Side-chain changes in a minibinder against an Acidobacteriota response regulatory protein

The target was a response regulatory domain-containing protein from Acidobacteriota, possibly just one domain of it: MTVPRHPPASERSARRVVLLVEDEPFVREATCHILKSAGFDVLPAADAQEAMEVYEHNKRRIDLLMTDLALPGRNGRQLAHDLRAASAEIPILLTSGYVEVDWEDDSHEPGTYFLPKPYCRAELVAMMEKILSKALRRRSASNAS

The starting design was an 85-residue minibinder: SEEEEEELIEEFAKELEKDFSLQAVFAILKFLLKHAKSEEDVEKAFKTFESLFKKVPDEEDREILMFLLEKMKKEYKKKRKKKKQ

Modelled complex:
């Protein structure tokens, strides 16, 4: 009796989980596709309230928050502050049009990263890998289960 | 106007050949579909975008663009059926 083998080890260890906050459904689904193809698991949310709910149900599994600064209602900067208060260790990637960002106000926050729009698939994936490679070792306590 | 639409499509094609922002691509598609005046215009737009997306050389980029296009086609058909009721 033979069991099919899955030889690609393109994703080396535990799958990295991204909480993705994007209000436009088509962009959210396409961004999920990009990230999943790059080897991430994705938990999507349409706004900041849904993001907090997803976080609360999954907080030990989430390795990175990715959010647009321009969300309806509570913006992504407020969401990042709320999540930082709930967990100091999650890296946060903020995306924004460069004209709306005061990078100096937020550039001093540890674990907060910025990706200016417009960006392409390769730039997004490279940024995610960079952030998560730096943060991977901080997950050791959460991986003890 | 038709001249403004052709300039937008040409600029769109240039962006697709090198790098593209997913949000920019979606914004252009949304704009053209919202301002289409007939079903014929919508069908022409979908065919034009499909042709442009199939020429994108990077396979992963092409997959993402075709995925987006198919989702928009399905949503347009759903909205059209609801309005005919």
């Amino acid at each position: 009796m033979t069991v099919p083998r899955h030889p690609p080890a393109s994703e080396r260890s535990a799958r990295r989980v991204v909480l993705l906050v994007e209000d436009e459904p088509f962009v959210r689904e396409a961004t999920c596709h990009i990230l999943k193809s790059a080897g991430f698991d994705v938990l999507p949310a349409a706004d900041a309230q849904e993001a907090m709910e997803v976080y609360e149900h999954n907080k030990r599994r989430i390795d990175l928050l990715m959010t647009d600064l321009a969300l309806p209602g509570r913006n992504g900067r407020q969401l990042a502050h709320d999540l930082r208060a709930a967990s100091a260790e999650i890296p946060i990637l903020l995306t924004s049009g460069y004209v709306e960002v005061d990078w100096e106000d937020d550039s001093h926050e540890p674990g907060t990263y910025f990706l200016p729009k417009p960006y392409c698939r390769a730039e997004l994936v490279a940024m995610m890998e960079k952030i998560l490679s730096k943060a991977l070792r901080r997950r050791s306590a959460s991986n003890a289960s | 106007s038709e001249e403004e639409e052709e300039e937008l499509i040409e600029e769109f094609a240039k962006e697709l050949e090198k790098d593209f922002s997913l949000q920019a691509v979606f914004a252009i598609l949304k704009f053209l579909l919202k301002h289409a005046k007939s079903e014929e215009d919508v069908e022409k737009a979908f065919k034009t975008f499909e042709s442009l997306f199939k020429k994108v050389p990077d396979e992963e980029d092409r997959e993402i663009l075709m995925f987006l296009l198919e989702k928009m086609k399905k949503e347009y058909k759903k909205k059209r059926k609801k309005k005919k009721q």

The site combined a helical surface, bearing the target's nonpolar Phe26, Val27, Ala30 and Ile34, with a loop running from Lys117 to Cys120. The target also offered negative charges at Glu22, Glu24 and Glu29 and positive ones at Lys117 and Arg121. The binder met this surface mainly with its second and fourth helices, and both chains had a phenylalanine at position 26. All structures and outcomes here were computed rather than measured, so real binding may differ.

The first variant combined L22V and Q23E in the binder's second helix and came out ahead of the start in the prediction. Val22 kept the leucine's contacts with the target's Val27 and Ala30. Where Gln23 had simply rested against the target's Lys117, Glu23 formed a salt bridge with it and also touched Val27, despite lying near the target's acidic Glu22 and Asp68. The new charge pair may have helped, but neither change was tested alone. Both were carried forward.

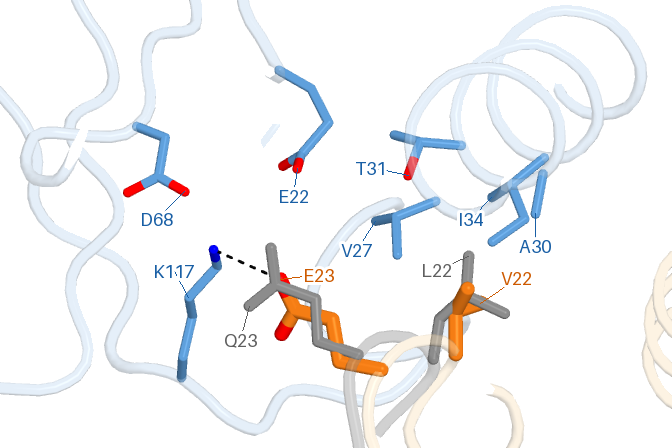
Q23E and L22V are shown with old side chains in gray, new ones in orange and target residues, including Val27, Ala30 and Lys117, in blue. Throughout, dashed lines are the polar contacts of just the one model drawn; the text goes by what most predictions agree on, which may be fewer bonds.

D61H, in the fourth helix, was predicted to diminish binding sharply relative to the best design so far. Asp61 had formed a salt bridge with the target's Arg121, and with histidine the binder could not be placed reliably. A mostly neutral ring was probably a poor substitute for that negative charge, and Asp61 stayed.

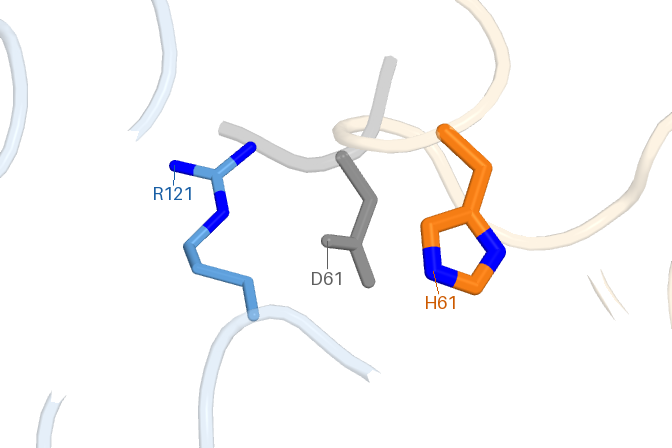
D61H is shown beside the target's Arg121.

The loop change S21I gave a far poorer predicted binder and was dropped. Ser21 had sat against the target's Pro118, whereas the variant had no dependable binding arrangement. A bulky, branched side chain may not have suited this loop.

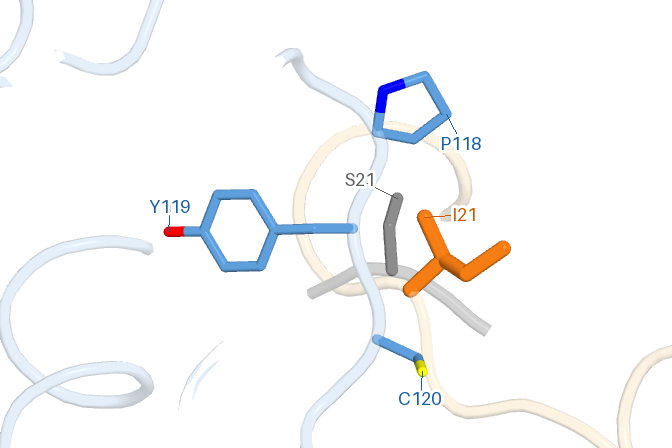
S21I is shown with the target's Pro118, Tyr119 and Cys120.

E23R with D58H came out far behind in the prediction, and neither was kept. The binder's Glu23 and loop residue Asp58 had paired with the target's Lys117 and Arg121, respectively. Removing both acids, and putting a positive charge opposite the lysine, plausibly explains why no convincing complex emerged, though the two effects cannot be separated.

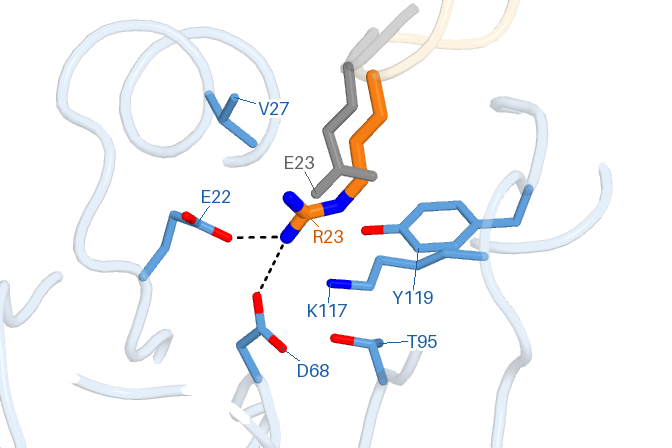
E23R is shown among target residues including Glu22, Asp68 and Lys117.

Together, F20R and K71H were predicted to diminish binding greatly and were discarded. The binder's loop residue Phe20 had only grazed the target's Tyr119, Cys120 and Arg121, while Lys71 had lain against the target's Phe26 and paired with Glu29. The variant's placement was uncertain. Either the lost salt bridge or a new positive charge near Arg121 could have contributed.

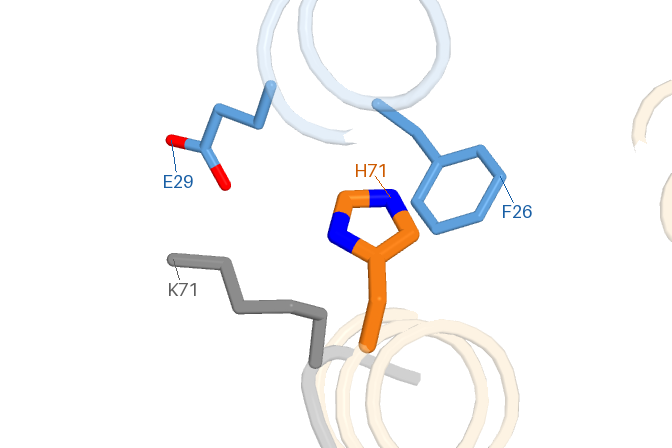
K71H is shown with the target's Phe26 and Glu29.

F26M, in the second helix, made a poorer predicted binder, so phenylalanine remained. Its ring had touched the target's Glu24 and Phe26, but methionine reached only Phe26. The flexible chain apparently covered this patch less well.

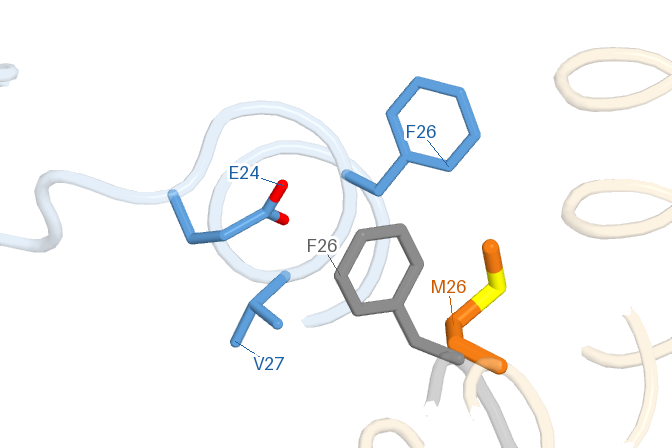
F26M is shown facing the target's Glu24, Phe26 and Val27.

A variant carrying E23W and F26E fell behind in the prediction and was set aside. Trp23 spread over the target's Val27, Lys117, Pro118 and Tyr119 but gave up the salt bridge. Glu26 still touched the target's Phe26, yet brought a negative charge close to its Glu24. The wider contact seemingly did not offset the poorer charge matching.

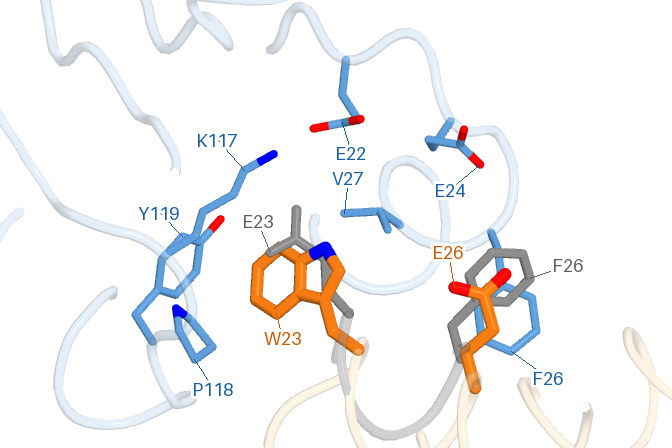
E23W and F26E are shown with target residues including Glu24, Phe26 and Lys117.

E75D, in the fourth helix, was predicted to boost binding and joined the best design so far. The shorter acid touched the target's Phe26, as glutamate had. Nearby, the binder's Phe67 gained contact with the target's His33, and its Leu68 moved from the target's Ala30 to Phe26. These small rearrangements do not clearly explain the gain.

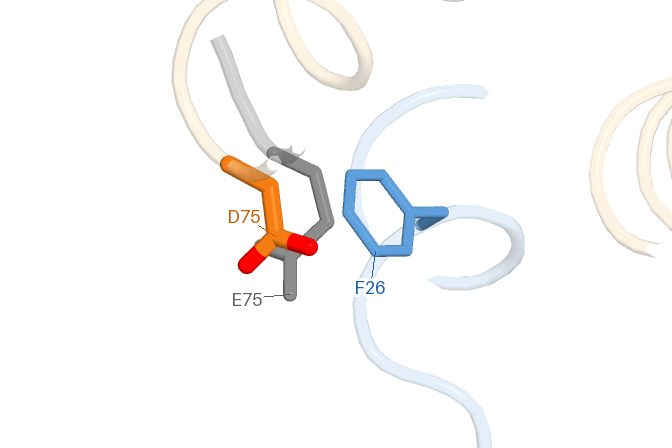
E75D is shown next to the target's Phe26.

With F20T, the design came out far behind in the prediction, and Phe20 was retained. Both side chains merely brushed the target's Tyr119, Cys120 and Arg121, and the only contact lost was between the binder's Phe67 and the target's His33. That hardly accounts for so large an effect. Perhaps the phenylalanine supported the binder's own loop.

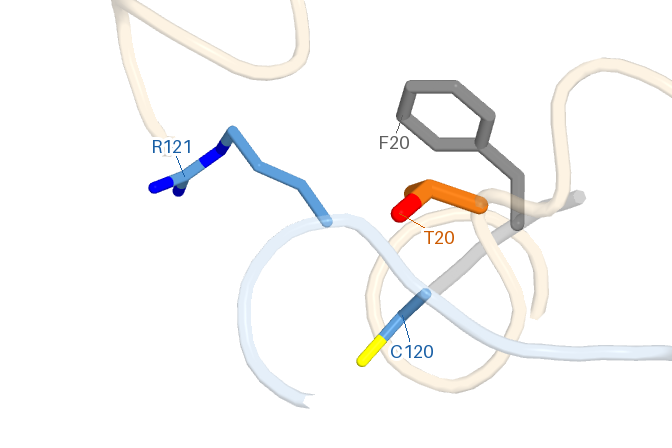
F20T is shown near the target's Cys120 and Arg121.

D19L, one position earlier in that loop, produced a much poorer predicted binder and was rejected. Asp19 had rested on the target's Cys120, but leucine left the binder without a well-defined position. There may have been too little room for a bulkier, nonpolar group.

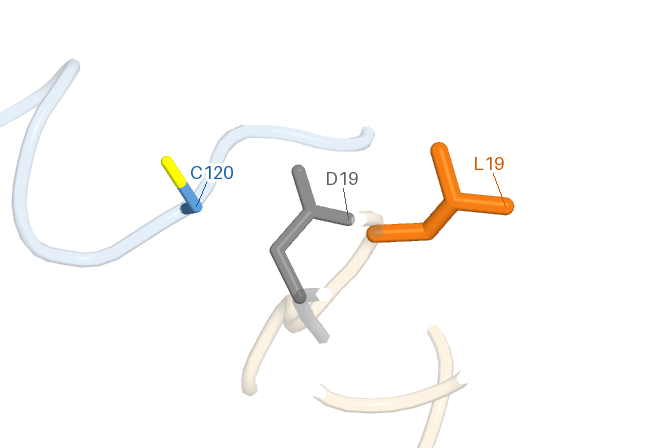
D19L is shown beside the target's Cys120.

D75N left predicted binding about the same, so Asp75 stayed. The similarly sized amide kept the contact with the target's Phe26, suggesting that negative charge mattered little here.

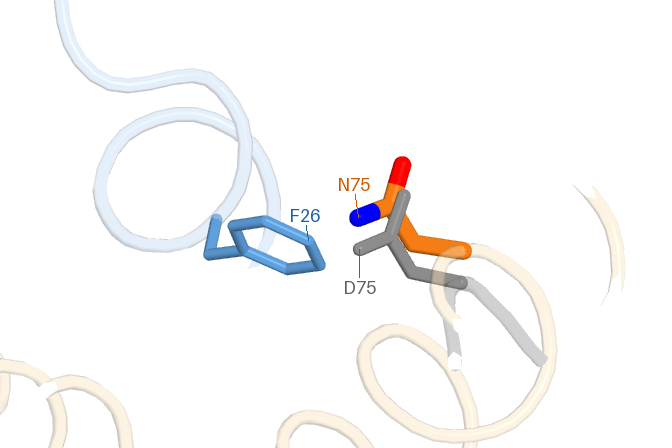
D75N is shown with the target's Phe26.

The pairing of F20L and D58Q was predicted to diminish binding and went no further. The binder shifted on the target, and Leu20, more engaged than the phenylalanine had been, touched the target's Ile34 and made a backbone-to-backbone hydrogen bond with Arg121. Neutral Gln58, however, lost the salt bridge to Arg121, and the binder's Ile64 came away from Ile34. The new contacts may have been worth less than those they displaced.

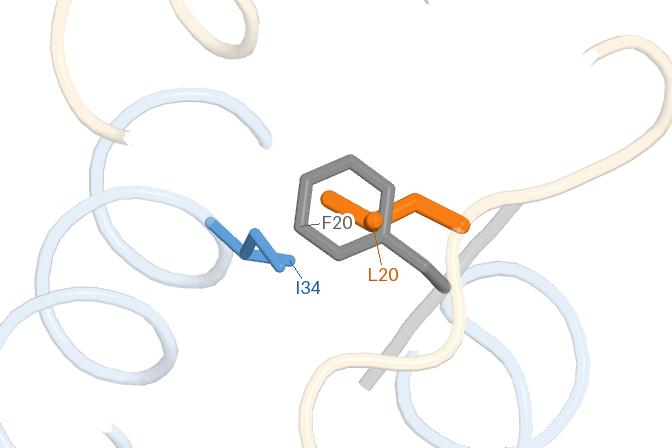
F20L is shown near the target's Ile34, with the old binder laid onto the new pose.

On its own, E23W came out far behind in the prediction and was not adopted. The salt bridge from Glu23 to the target's Lys117 was no longer possible, and no reliable complex was found. This supports a role for the acid, although the contacts do not reveal why tryptophan had cost less alongside F26E in an earlier design.

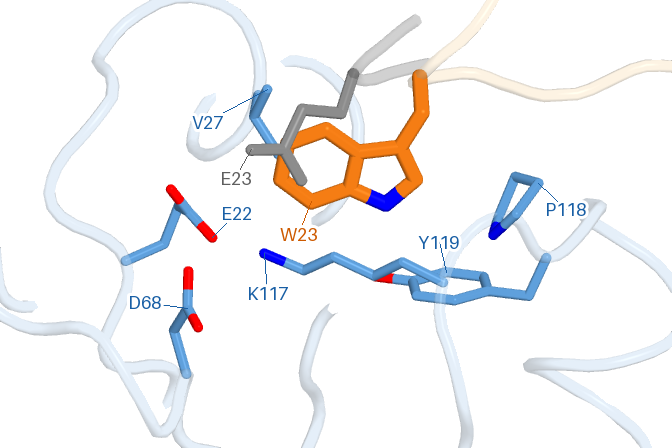
E23W is shown among target residues including Val27, Lys117 and Tyr119.

F20A combined with F26W yielded a far poorer predicted binder, and both were dropped. Trp26 kept the contacts with the target's Glu24, Phe26 and Val27, and Ala20 remained at the fringe of the interface. The binder's Ser21, Phe67 and Lys71 stopped packing against the target's Pro118, Ala30 and Phe26, respectively. Given the result for F20T, losing Phe20 could have been enough, but the larger ring may also have disturbed the fit.

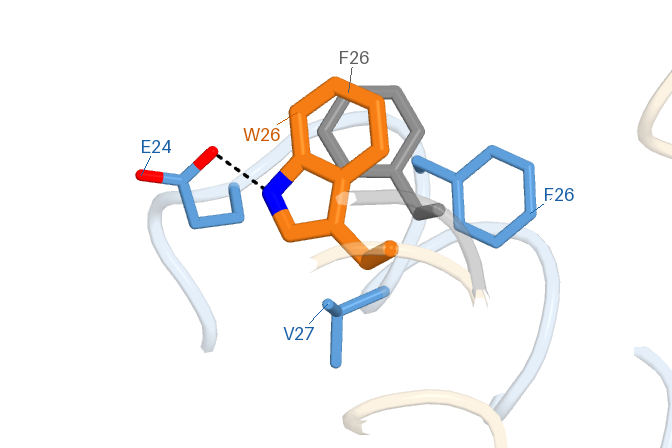
F26W is shown against the target's Glu24, Phe26 and Val27.

D19G made a better predicted binder and was carried forward. Glycine scarcely reached the target's Cys120, which aspartate had contacted, and the binder's Phe67 lost touch with the target's His33, so added contact was not the explanation. Taken with D19L, the result suggests that this loop position benefited from less bulk or more backbone freedom.

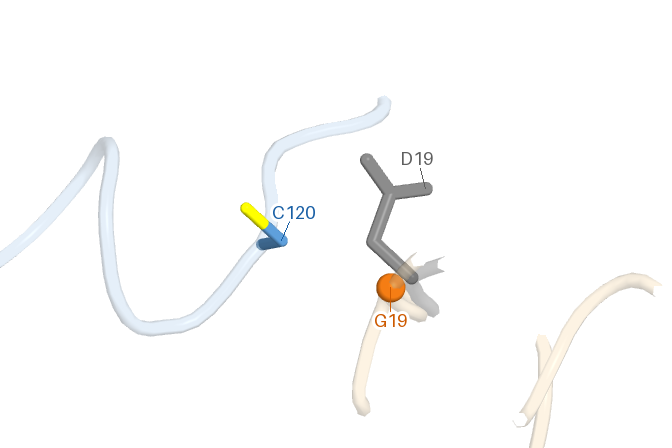
D19G is shown next to the target's Cys120.

F26R came out roughly level in the prediction and was not taken up. Arginine lost the ring's contact with the target's Val27 but still lay along Glu24 and Phe26, adding a salt bridge to Glu24. Favorable charge may have made up for lost aromatic packing, a trade that methionine could not offer.

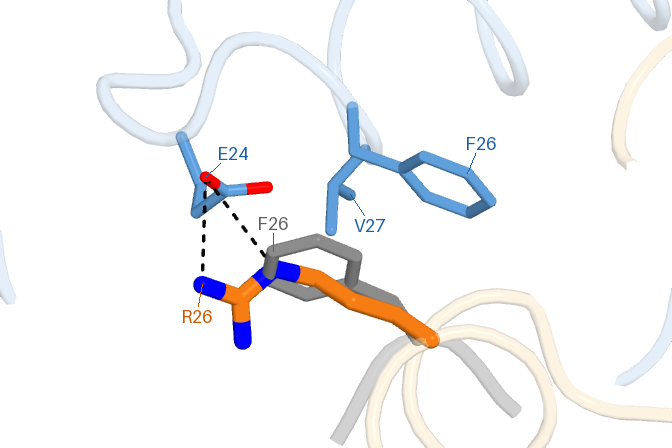
F26R is shown with the target's Glu24, Phe26 and Val27.

S21E together with F67L was predicted to diminish binding, leaving the best design so far unchanged. Glu21 still touched the target's Pro118, while the smaller Leu67 kept the target's Glu29 but no longer reached Ala30. The binder's Glu23 also lost its packing against the target's Lys117. A looser fit is a plausible cause, and either change could have produced it.

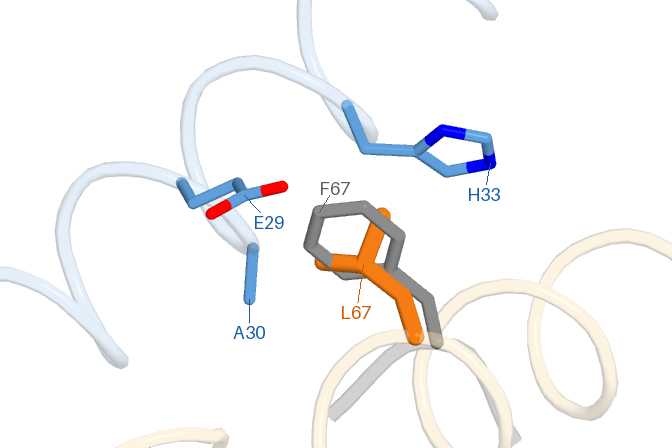
F67L is shown by the target's Glu29, Ala30 and His33.

L29A and I64L, made together, came out ahead in the prediction and were kept. Position 29, in the binder's second helix, had no consistent target contact before or after. In the fourth helix, Leu64 preserved the isoleucine's contact with the target's Ile34 and also reached Arg121. The binder's Val22 gained the target's Phe26, its Glu63 formed a hydrogen bond with the target's His33, and its Phe67 left the target's Glu29 and Ala30 for His33. Leucine's different branching may have improved the fit, or the smaller alanine may have let the helices settle differently.

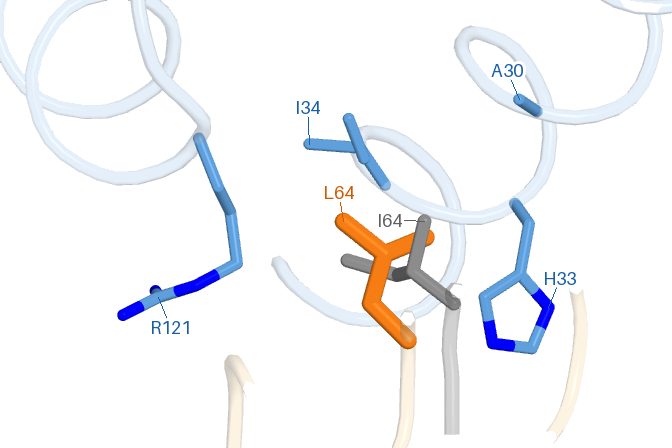
I64L is shown with the target's Ala30, His33, Ile34 and Arg121.

That variant was the best overall and a far better predicted binder than the start, with a confidently modelled interface. It carried D19G, L22V, Q23E, L29A, I64L and E75D: SEEEEEELIEEFAKELEKGFSVEAVFAIAKFLLKHAKSEEDVEKAFKTFESLFKKVPDEEDRELLMFLLEKMKKDYKKKRKKKKQ

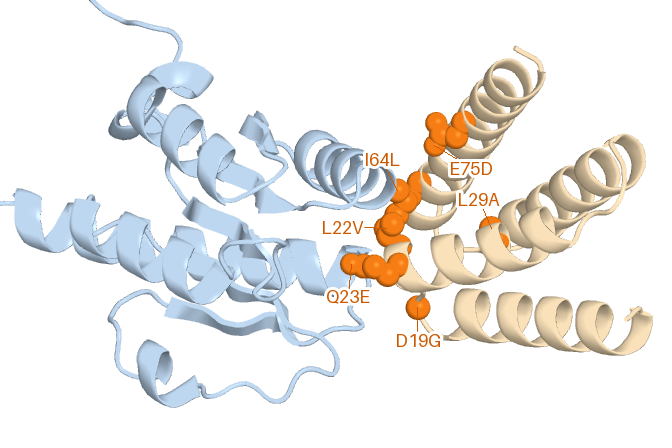
The whole final complex is shown with the target in pale blue, the binder in pale orange and side chains that differ from the start as orange spheres.

For this target, the predictions favored a nonpolar center bordered by complementary charges. The binder's Val22, Phe26, Leu68 and Met72 covered the target's Phe26 and its neighbors, while Leu64 met the target's Ile34, and Phe67 and Glu63 met its His33. Around them, the favored design placed an acid at binder position 23 for the target's Lys117, acids at 58, 60 and 61 for Arg121, and lysine at 71 for Glu29. Single changes supported the acids at 23 and 61 most directly. The binder's loop did best with glycine at 19, phenylalanine at 20 and serine at 21. Position 26 accepted arginine about as well as phenylalanine, and 75 suited a short polar side chain, charged or not. The predictions argued against removing the binder's charge partners, adding bulk at 19 or 21, putting methionine at 26, or replacing Phe20, however little it appeared to touch the target.